# Reading an antibody interface with a bacterial glutaredoxin

The target is a bacterial glutaredoxin, a member of a family of small thiol-disulfide redox proteins. The site is a mostly helical surface bordered by a short strand, and the binder is an antibody Fv.

Target sequence: MADTNPVTLYTTEPCGFCTAAKSLLRERGIDYEEINLARDAAARDSLMERTGQMTFPQVLIGERPIGGFRELLALDRDGSLEKLLSAQA

Starting design: VH: QVQLVQSGAEVKKPGSSVKVSCKASGYSITNDTISWVRQAPGQGLEYLGYIIARYDMINYNDKFKGRVTITADKSTSTAYMELSSLRSEDTAVYYCARESLRDENYGLDVWGQGTMVTVSS VL: DVVMTQSPLSLPVTLGQPASISCRSSQSAVSLVGLAFFYWFQQRPGQSPRRLIYKASERSSGVPDRFSGSGSGTDFTLKISRVEAEDVGVYYCMQSLQEPHTFGQGTKLEIK

Predicted complex (target, then binder):
Amino acid sequence: MADTNPVTLYTTEPCGFCTAAKSLLRERGIDYEEINLARDAAARDSLMERTGQMTFPQVLIGERPIGGFRELLALDRDGSLEKLLSAQA
Amino acid sequence: QVQLVQSGAEVKKPGSSVKVSCKASGYSITNDTISWVRQAPGQGLEYLGYIIARYDMINYNDKFKGRVTITADKSTSTAYMELSSLRSEDTAVYYCARESLRDENYGLDVWGQGTMVTVSS
Amino acid sequence: DVVMTQSPLSLPVTLGQPASISCRSSQSAVSLVGLAFFYWFQQRPGQSPRRLIYKASERSSGVPDRFSGSGSGTDFTLKISRVEAEDVGVYYCMQSLQEPHTFGQGTKLEIK
Repeated sequence: MADTNPVTLYTTEPCGFCTAAKSLLRERGIDYEEINLARDAAARDSLMERTGQMTFPQVLIGERPIGGFRELLALDRDGSLEKLLSAQA
Repeated sequence: QVQLVQSGAEVKKPGSSVKVSCKASGYSITNDTISWVRQAPGQGLEYLGYIIARYDMINYNDKFKGRVTITADKSTSTAYMELSSLRSEDTAVYYCARESLRDENYGLDVWGQGTMVTVSS
Repeated sequence: DVVMTQSPLSLPVTLGQPASISCRSSQSAVSLVGLAFFYWFQQRPGQSPRRLIYKASERSSGVPDRFSGSGSGTDFTLKISRVEAEDVGVYYCMQSLQEPHTFGQGTKLEIK
């Protein structure tokens, strides 16, 4: 079991919110995997079925979709993001 | 205490542009989201867009079809909204409002005093 | 766009009596992790809007405790336990989970 939850960021291009999300994660020293779906319609459909979201970016912590940039920012500001990343394995 | 002070009222002719300023006192806008909202006489509130100065990220309501431009000058702690190709239906009070990025107190907690823009021929 | 539907649109209330305003969102205003991007604003005659409630239920600093917010998902309520003369104005709900951010059409509260 992992000691920390990994972060996955699904992105498209062009995407200002995606750039902002990456900047926030970098500023906090949070490692993440970026998966760019700009030219992968099948993967976009699969992601939408999985998360119920149609917009980008889509942020996952572990297997849990948390939303986009605004959710990430809100969690960062209230301290919940750090807690979600540090969830006990 | 955070205050947002907007530029004064303007009277404009159709087809021209208006640029409204919003100056933050007591805080740098670098750590804020600055939103723009308008209210036509006797009507409700309508969201135009926002800027997050720290990330140079701007979002616009597509209803305005590229007529709105939102910018910020971090060195003067001032945000700007410019609306071009003005029409009579753009007559409204234009508000700026902020959300701090530094705490959980999010969602337009401080509003400017409003700027009346009148578009008439 | 997410449509925010307020009810009632006009709300005459006797001083000292309770008041309740409903807002329904055409899409959820609560994120996948339970964060509510839902707000109530008050606009007194001739003034700028003032935030009353954020996170669906949290009162802003300086807002009297006779104001309370509740709800989740798509259905939200603002309550005033005892209406005072200073409460006259228009009340707006707003969501900021989906772009563009959208307001309800407003509820005009009047003392009858």

Binder residues carry H: for the heavy chain or L: for the light chain, and target residues have no prefix. Numbering runs sequentially along each chain. Every structure and effect on binding described here comes from computation, not experiment.

In the starting design, CDR-H2 lies against the target helix spanning Gly16 to Glu27, while CDR-H3 meets the one spanning Phe69 to Asp78. The light chain touches both helices and the strand at Pro65 and Ile66. Each mutant is made from, and compared with, the baseline: the best design so far.

## The heavy-chain loops and the light-chain flank

Problem: What happens on changing H: asparagine 59 to phenylalanine, in CDR-H2?

Solution: Predicted binding is about the same, and the baseline stays. H:Asn59 only grazes Phe17, and the new ring finds no lasting partner. Having an aromatic neighbor does not guarantee stacking.

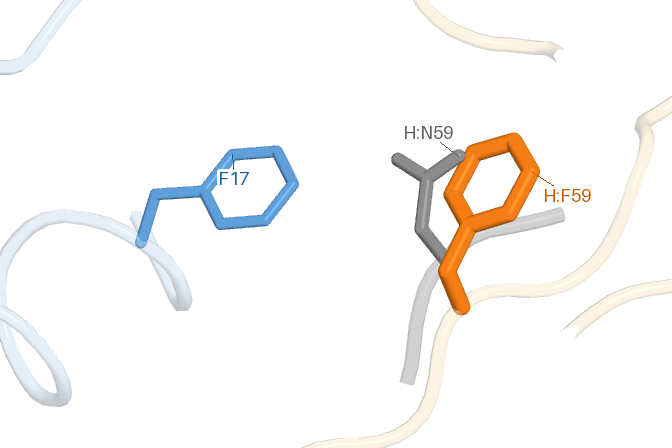
H: asparagine 59 to phenylalanine near Phe17, with the old side chain gray, the new one orange and target residues blue. These views use one predicted model apiece and draw its polar contacts as dashes; a bond that most other predictions lack is treated as absent in the text.

Problem: How does CDR-H3 respond to H: glutamate 99 to tryptophan plus H: leucine 101 to tryptophan?

Solution: The calculation strongly disfavors the pair, which is dropped. H:Glu99 forms a salt bridge with Arg70, and H:Leu101 rests on Leu73. The mutant cannot be placed reliably, so lost charge pairing and excess bulk are only plausible causes.

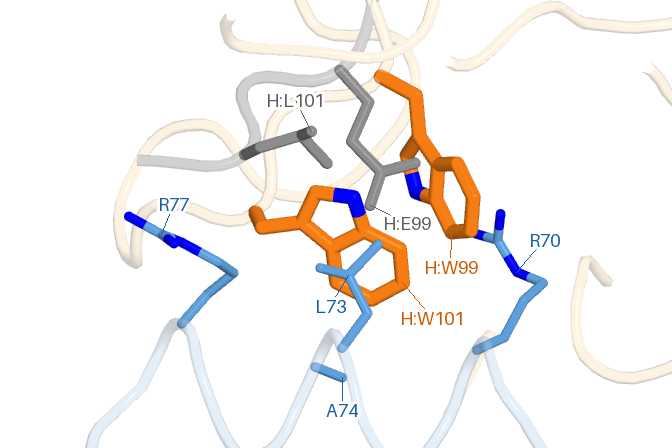
H: glutamate 99 and H: leucine 101 to tryptophan, overlaid on the earlier pose near Arg70, Leu73, Ala74 and Arg77.

Problem: What about a charge reversal in the same loop, H: arginine 102 to aspartate?

Solution: The modelled interface is neither better nor worse, so arginine stays. H:Arg102 just brushes Arg77, and aspartate makes no steady contact despite its complementary charge.

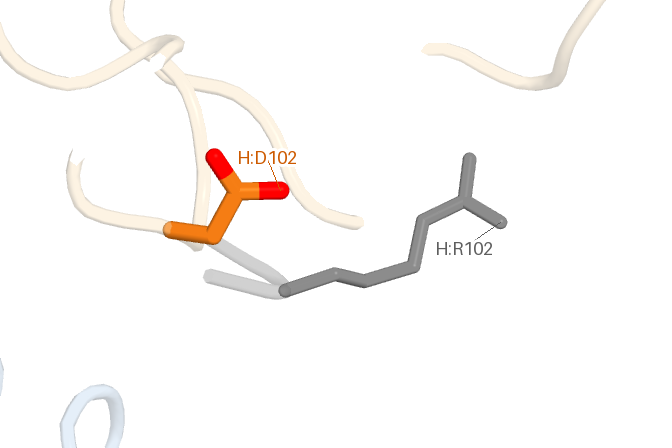
H: arginine 102 to aspartate, with the old binder overlaid on the new pose and no target residue near enough to draw.

Problem: What follows from L: valine 33 to histidine in CDR-L1, with L: glutamate 99 to valine in CDR-L3?

Solution: Together they are predicted to weaken binding, and neither is kept. L:Val33 sits against the nonpolar Ile66 and Leu75, and L:Glu99 against Phe17. Histidine may be too polar for its patch, but without a dependable pose the cause remains open.

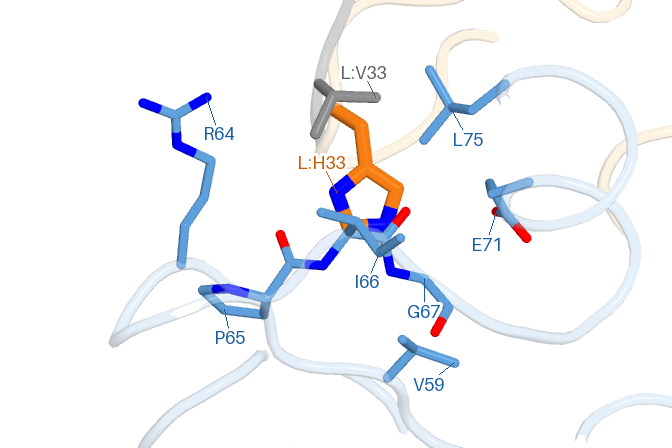
L: valine 33 to histidine, overlaid on the earlier pose near Pro65, Ile66, Glu71 and Leu75.

## The two target helices

Problem: How does H: methionine 57 to leucine, in CDR-H2, compare?

Solution: It is predicted to improve binding and becomes the baseline. Methionine touches Gly16, Phe17 and Ala20; leucine exchanges Ala20 for Phe69, which H:Ile52 no longer touches. A compact, branched side chain may fit better between the two phenylalanines. Elsewhere, H:Asp103 gains a backbone hydrogen bond to Arg77.

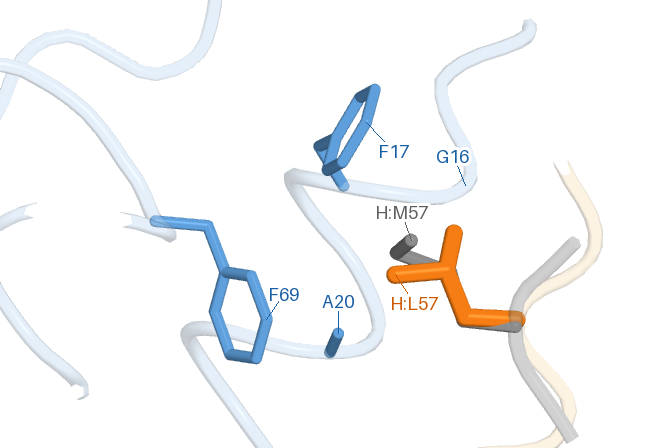
H: methionine 57 to leucine among Gly16, Phe17, Ala20 and Phe69.

Problem: What results from H: tyrosine 106 to valine in CDR-H3, with L: glutamate 99 to serine?

Solution: The modelled interface deteriorates, and the baseline holds. H:Tyr106 lies on Ala74 and Arg77 and hydrogen-bonds to the Ala74 backbone, whereas valine scarcely reaches Arg77. Serine gives up the contacts of L:Glu99, which now include a salt bridge with Arg70 as well as packing on Phe17. Either loss could matter.

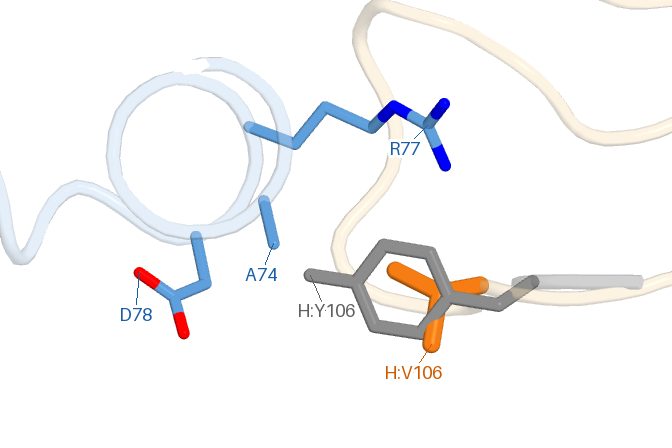
H: tyrosine 106 to valine beside Ala74, Arg77 and Asp78.

Problem: What if L: glutamate 99 to serine comes instead with H: glutamate 104 to histidine, in CDR-H3?

Solution: Predicted binding hardly changes, and neither is adopted. Histidine rests against Asp78 as glutamate does, while serine again loses Phe17 and Arg70. This points to H:Val106 as the previous mutant's liability, although histidine could be masking a cost of serine.

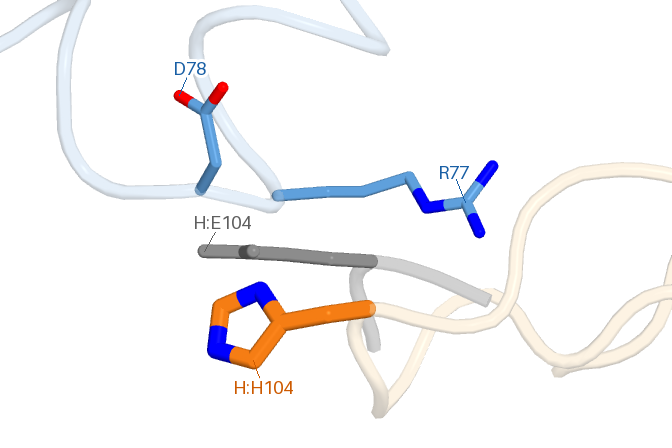
H: glutamate 104 to histidine beside Arg77 and Asp78.

## The strand and its neighboring helices

Problem: How does the design fare with H: tyrosine 106 to phenylalanine and, in CDR-L1, L: leucine 32 to methionine?

Solution: This mutant is a better predicted binder, and both substitutions enter the baseline. Phenylalanine loses the hydrogen bond but still covers Ala74 and Arg77, suggesting that the hydroxyl is dispensable. Methionine keeps Pro65 and Ile66 while trading Gln53 for Gly67. This comparison alone cannot divide the credit.

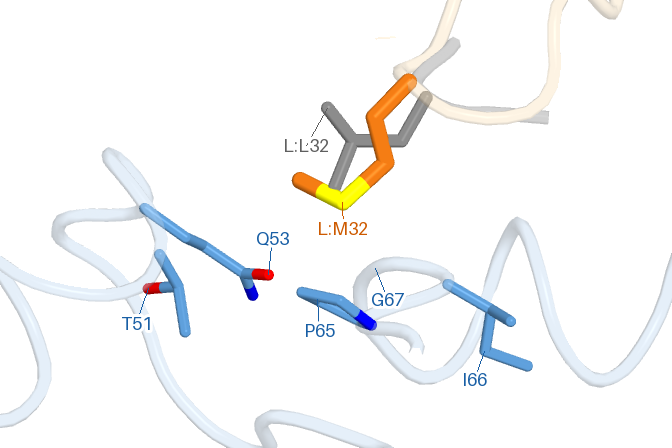
L: leucine 32 to methionine near Gln53, Pro65, Ile66 and Gly67.

Problem: At the same positions, what do H: phenylalanine 106 to leucine and L: methionine 32 to lysine do?

Solution: They are predicted to impair binding severely and are discarded. Leucine keeps Ala74 but loses Arg77. Lysine retains Pro65 and hydrogen-bonds to the Thr51 backbone, but leaves Ile66 and Gly67. Reduced packing at either position may be responsible.

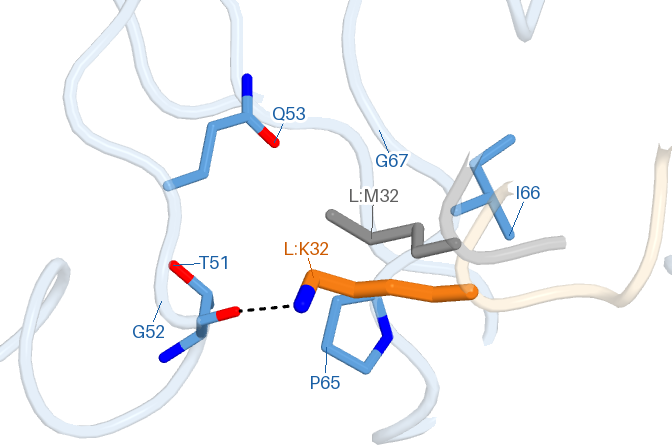
L: methionine 32 to lysine near Thr51, Pro65, Ile66 and Gly67.

Problem: What is the effect of H: leucine 57 to tyrosine with L: glutamate 99 to tryptophan?

Solution: The modelled interface deteriorates sharply, so the baseline stands. Tyrosine meets Pro14, Cys15 and Gly16, away from Phe17 and Phe69, and tryptophan holds neither Phe17 nor Arg70. The binder shifts, losing the salt bridge from H:Arg54 to Glu27. The space around Phe17 may not accommodate both large rings.

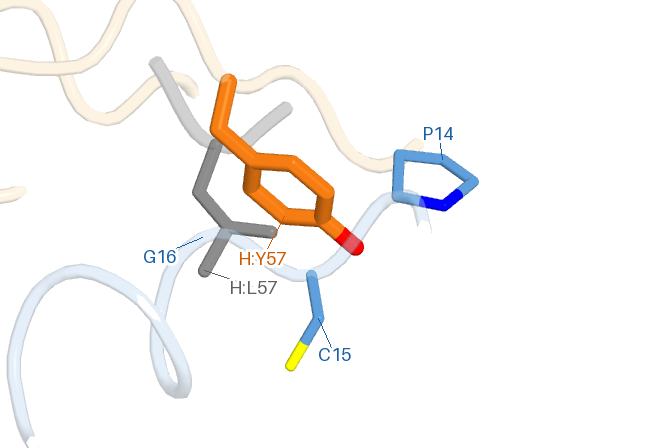
H: leucine 57 to tyrosine near Pro14, Cys15 and Gly16, with the old binder overlaid on the new pose.

Problem: What happens with the single reversion L: methionine 32 to leucine?

Solution: The calculation has no clear preference, so methionine remains. Leucine holds Pro65 and Ile66 without reaching Gly67. Since either residue serves, the earlier paired gain probably comes from H:Phe106.

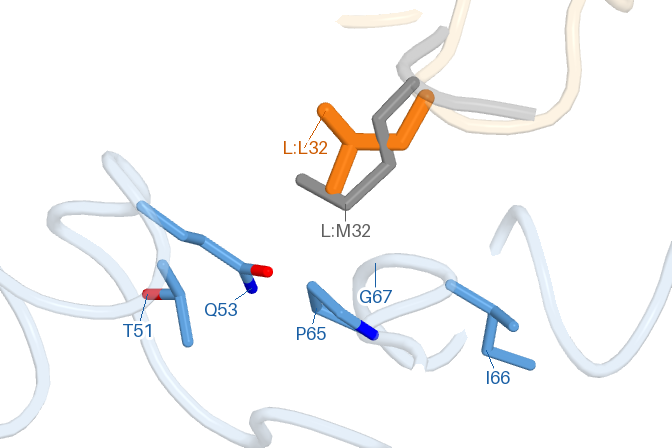
L: methionine 32 to leucine near Pro65, Ile66 and Gly67.

Problem: How does CDR-L1 respond to L: phenylalanine 37 to aspartate?

Solution: The mutant is a far poorer predicted binder and is set aside. The ring spans Arg70, Glu71 and Ala74. Aspartate loses that packing and brings a negative charge close to Glu71, which probably repels it.

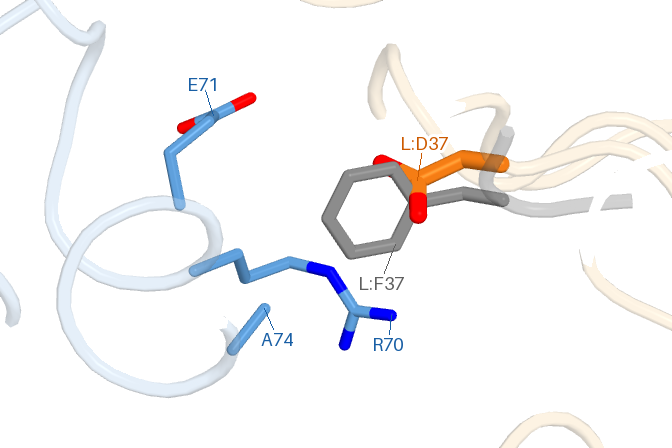
L: phenylalanine 37 to aspartate beside Arg70, Glu71 and Ala74.

## CDR-H2, CDR-H3 and their surroundings

Problem: What comes of H: tyrosine 55 to threonine with H: leucine 57 to glutamate, both in CDR-H2?

Solution: Binding is predicted to weaken greatly, and the pair is rejected. H:Tyr55 nestles among Ala20, Ser23, Leu24, Glu27 and Phe69, hydrogen-bonding to Glu27. In the mutant's shifted pose, threonine touches only Gly16, while glutamate leaves both phenylalanines for Cys15 and a hydrogen bond to the Gly16 backbone. These polar replacements seem ill suited to a largely nonpolar patch.

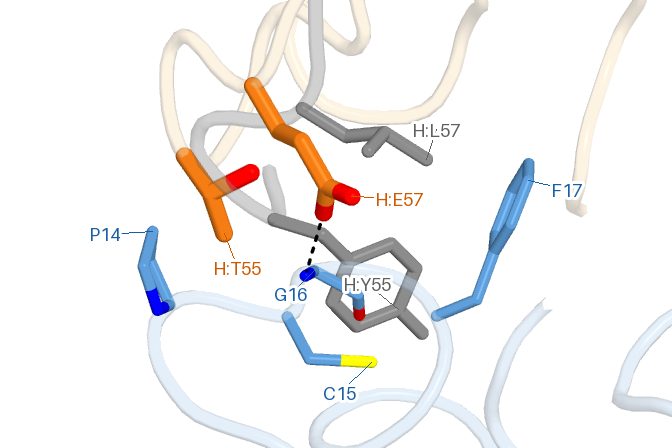
H: tyrosine 55 to threonine and H: leucine 57 to glutamate near Cys15, Gly16 and Phe17, with the old binder overlaid on the new pose.

Problem: In CDR-H3, what about H: leucine 101 to tryptophan with H: phenylalanine 106 to tyrosine?

Solution: The combination is disfavored by the calculation and is not kept. Tryptophan retains Leu73 and adds packing and a backbone hydrogen bond with Arg77. However, H:Tyr106 no longer holds Ala74 or Arg77, and H:Asp103 loses its hydrogen bond and salt bridge to Arg77. Tyrosine packs here in earlier designs, so the indole may be displacing its neighbors.

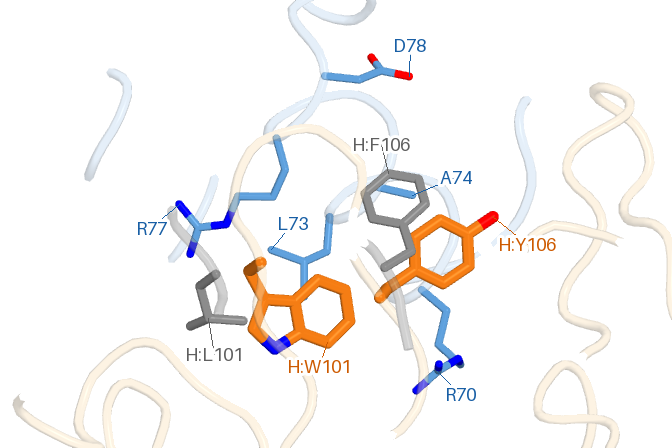
H: leucine 101 to tryptophan and H: phenylalanine 106 to tyrosine near Leu73, Ala74 and Arg77.

Problem: What does H: tyrosine 55 to arginine do on its own?

Solution: It is predicted to impair binding greatly, so tyrosine stays. Arginine could in principle pair with Glu27, but no reliable pose emerges. The likely cost is the ring's broad packing against Ala20, Leu24, Phe69 and their neighbors.

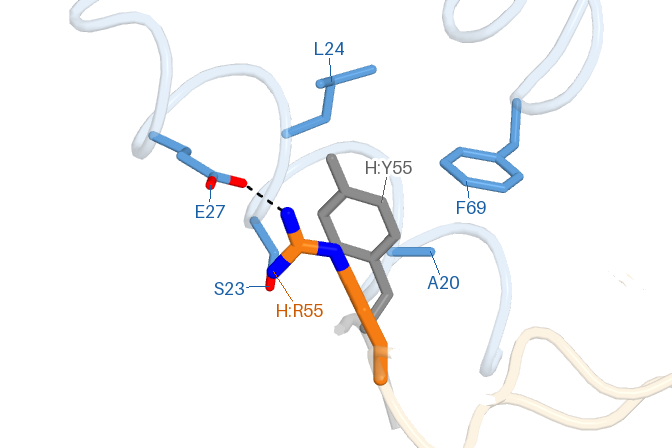
H: tyrosine 55 to arginine with Ala20, Ser23, Leu24, Glu27 and Phe69.

Problem: How do H: aspartate 103 to arginine and L: valine 33 to isoleucine fare together?

Solution: Predicted binding stays about level, and the baseline is unchanged. Arginine forfeits the aspartate's bonds from CDR-H3 to Arg77, while isoleucine keeps Ile66 and Leu75 and adds Glu71. The effects may cancel, or both may be small.

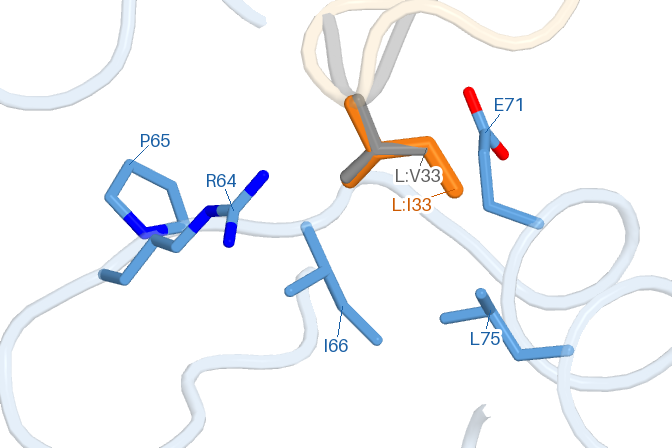
L: valine 33 to isoleucine near Ile66, Glu71 and Leu75.

## Around Arg70

Problem: What follows from L: serine 96 to phenylalanine, in CDR-L3?

Solution: The modelled interface deteriorates badly, and serine is retained. L:Ser96 makes a backbone hydrogen bond to Arg70, which phenylalanine merely skims. The pose moves, and H:Ser100 and H:Asp103 lose backbone hydrogen bonds to Arg77, suggesting that there is no room for the ring.

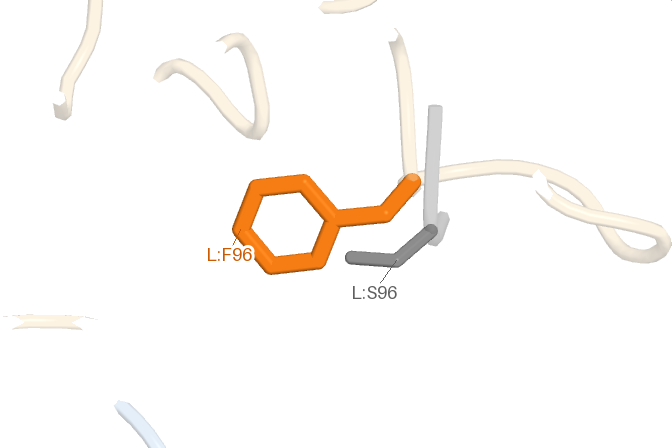
L: serine 96 to phenylalanine, with no target residue near enough to draw.

Problem: What happens with H: threonine 33 to glutamate, in CDR-H1?

Solution: It is predicted to strengthen binding and joins the baseline. Threonine has no steady target contact, whereas glutamate forms a salt bridge with Arg70. Its greater length and negative charge presumably let it engage a partner that threonine cannot.

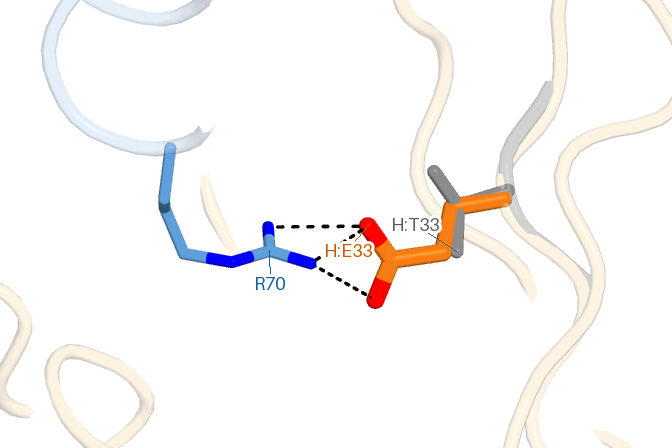
H: threonine 33 to glutamate beside Arg70.

## The whole interface

The best design overall is a far better predicted binder than the start. It carries H: threonine 33 to glutamate, H: methionine 57 to leucine, H: tyrosine 106 to phenylalanine and L: leucine 32 to methionine.

Final design: VH: QVQLVQSGAEVKKPGSSVKVSCKASGYSITNDEISWVRQAPGQGLEYLGYIIARYDLINYNDKFKGRVTITADKSTSTAYMELSSLRSEDTAVYYCARESLRDENFGLDVWGQGTMVTVSS VL: DVVMTQSPLSLPVTLGQPASISCRSSQSAVSMVGLAFFYWFQQRPGQSPRRLIYKASERSSGVPDRFSGSGSGTDFTLKISRVEAEDVGVYYCMQSLQEPHTFGQGTKLEIK

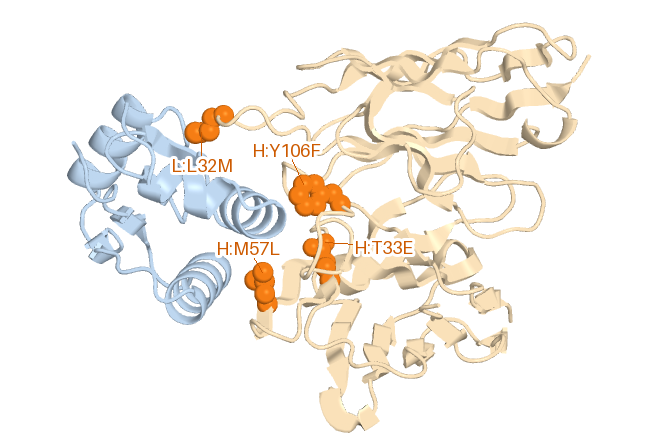
The final complex, with the target pale blue, the binder pale orange and side chains that differ from the start as orange spheres.

The predictions favor three aromatic anchors: H:Tyr55 between the Ala20 helix and Phe69, L:Phe37 across Arg70, Glu71 and Ala74, and H:Phe106 on Ala74 and Arg77. Around them, they favor medium-sized nonpolar side chains: H:Leu57 by Phe17 and Phe69, H:Leu101 on Leu73, L:Met32 or leucine on the strand, and L:Val33 or perhaps isoleucine by Leu75.

They also favor acidic partners for the target's arginines. In the final model, H:Glu33 and L:Glu99 pair with Arg70, and H:Glu99 and H:Asp103 with Arg77, although mutants lacking L:Glu99 or H:Asp103 can hold level.

The calculation disfavors replacing H:Tyr55 with arginine, putting an acid next to Glu71 in place of L:Phe37, and swapping the small L:Ser96 for a ring. With less certainty, because the substitutions come in pairs, it also argues against large aromatics in place of H:Leu57 or H:Leu101, smaller aliphatics in place of H:Phe106, and polar or charged residues on the Ile66 patch.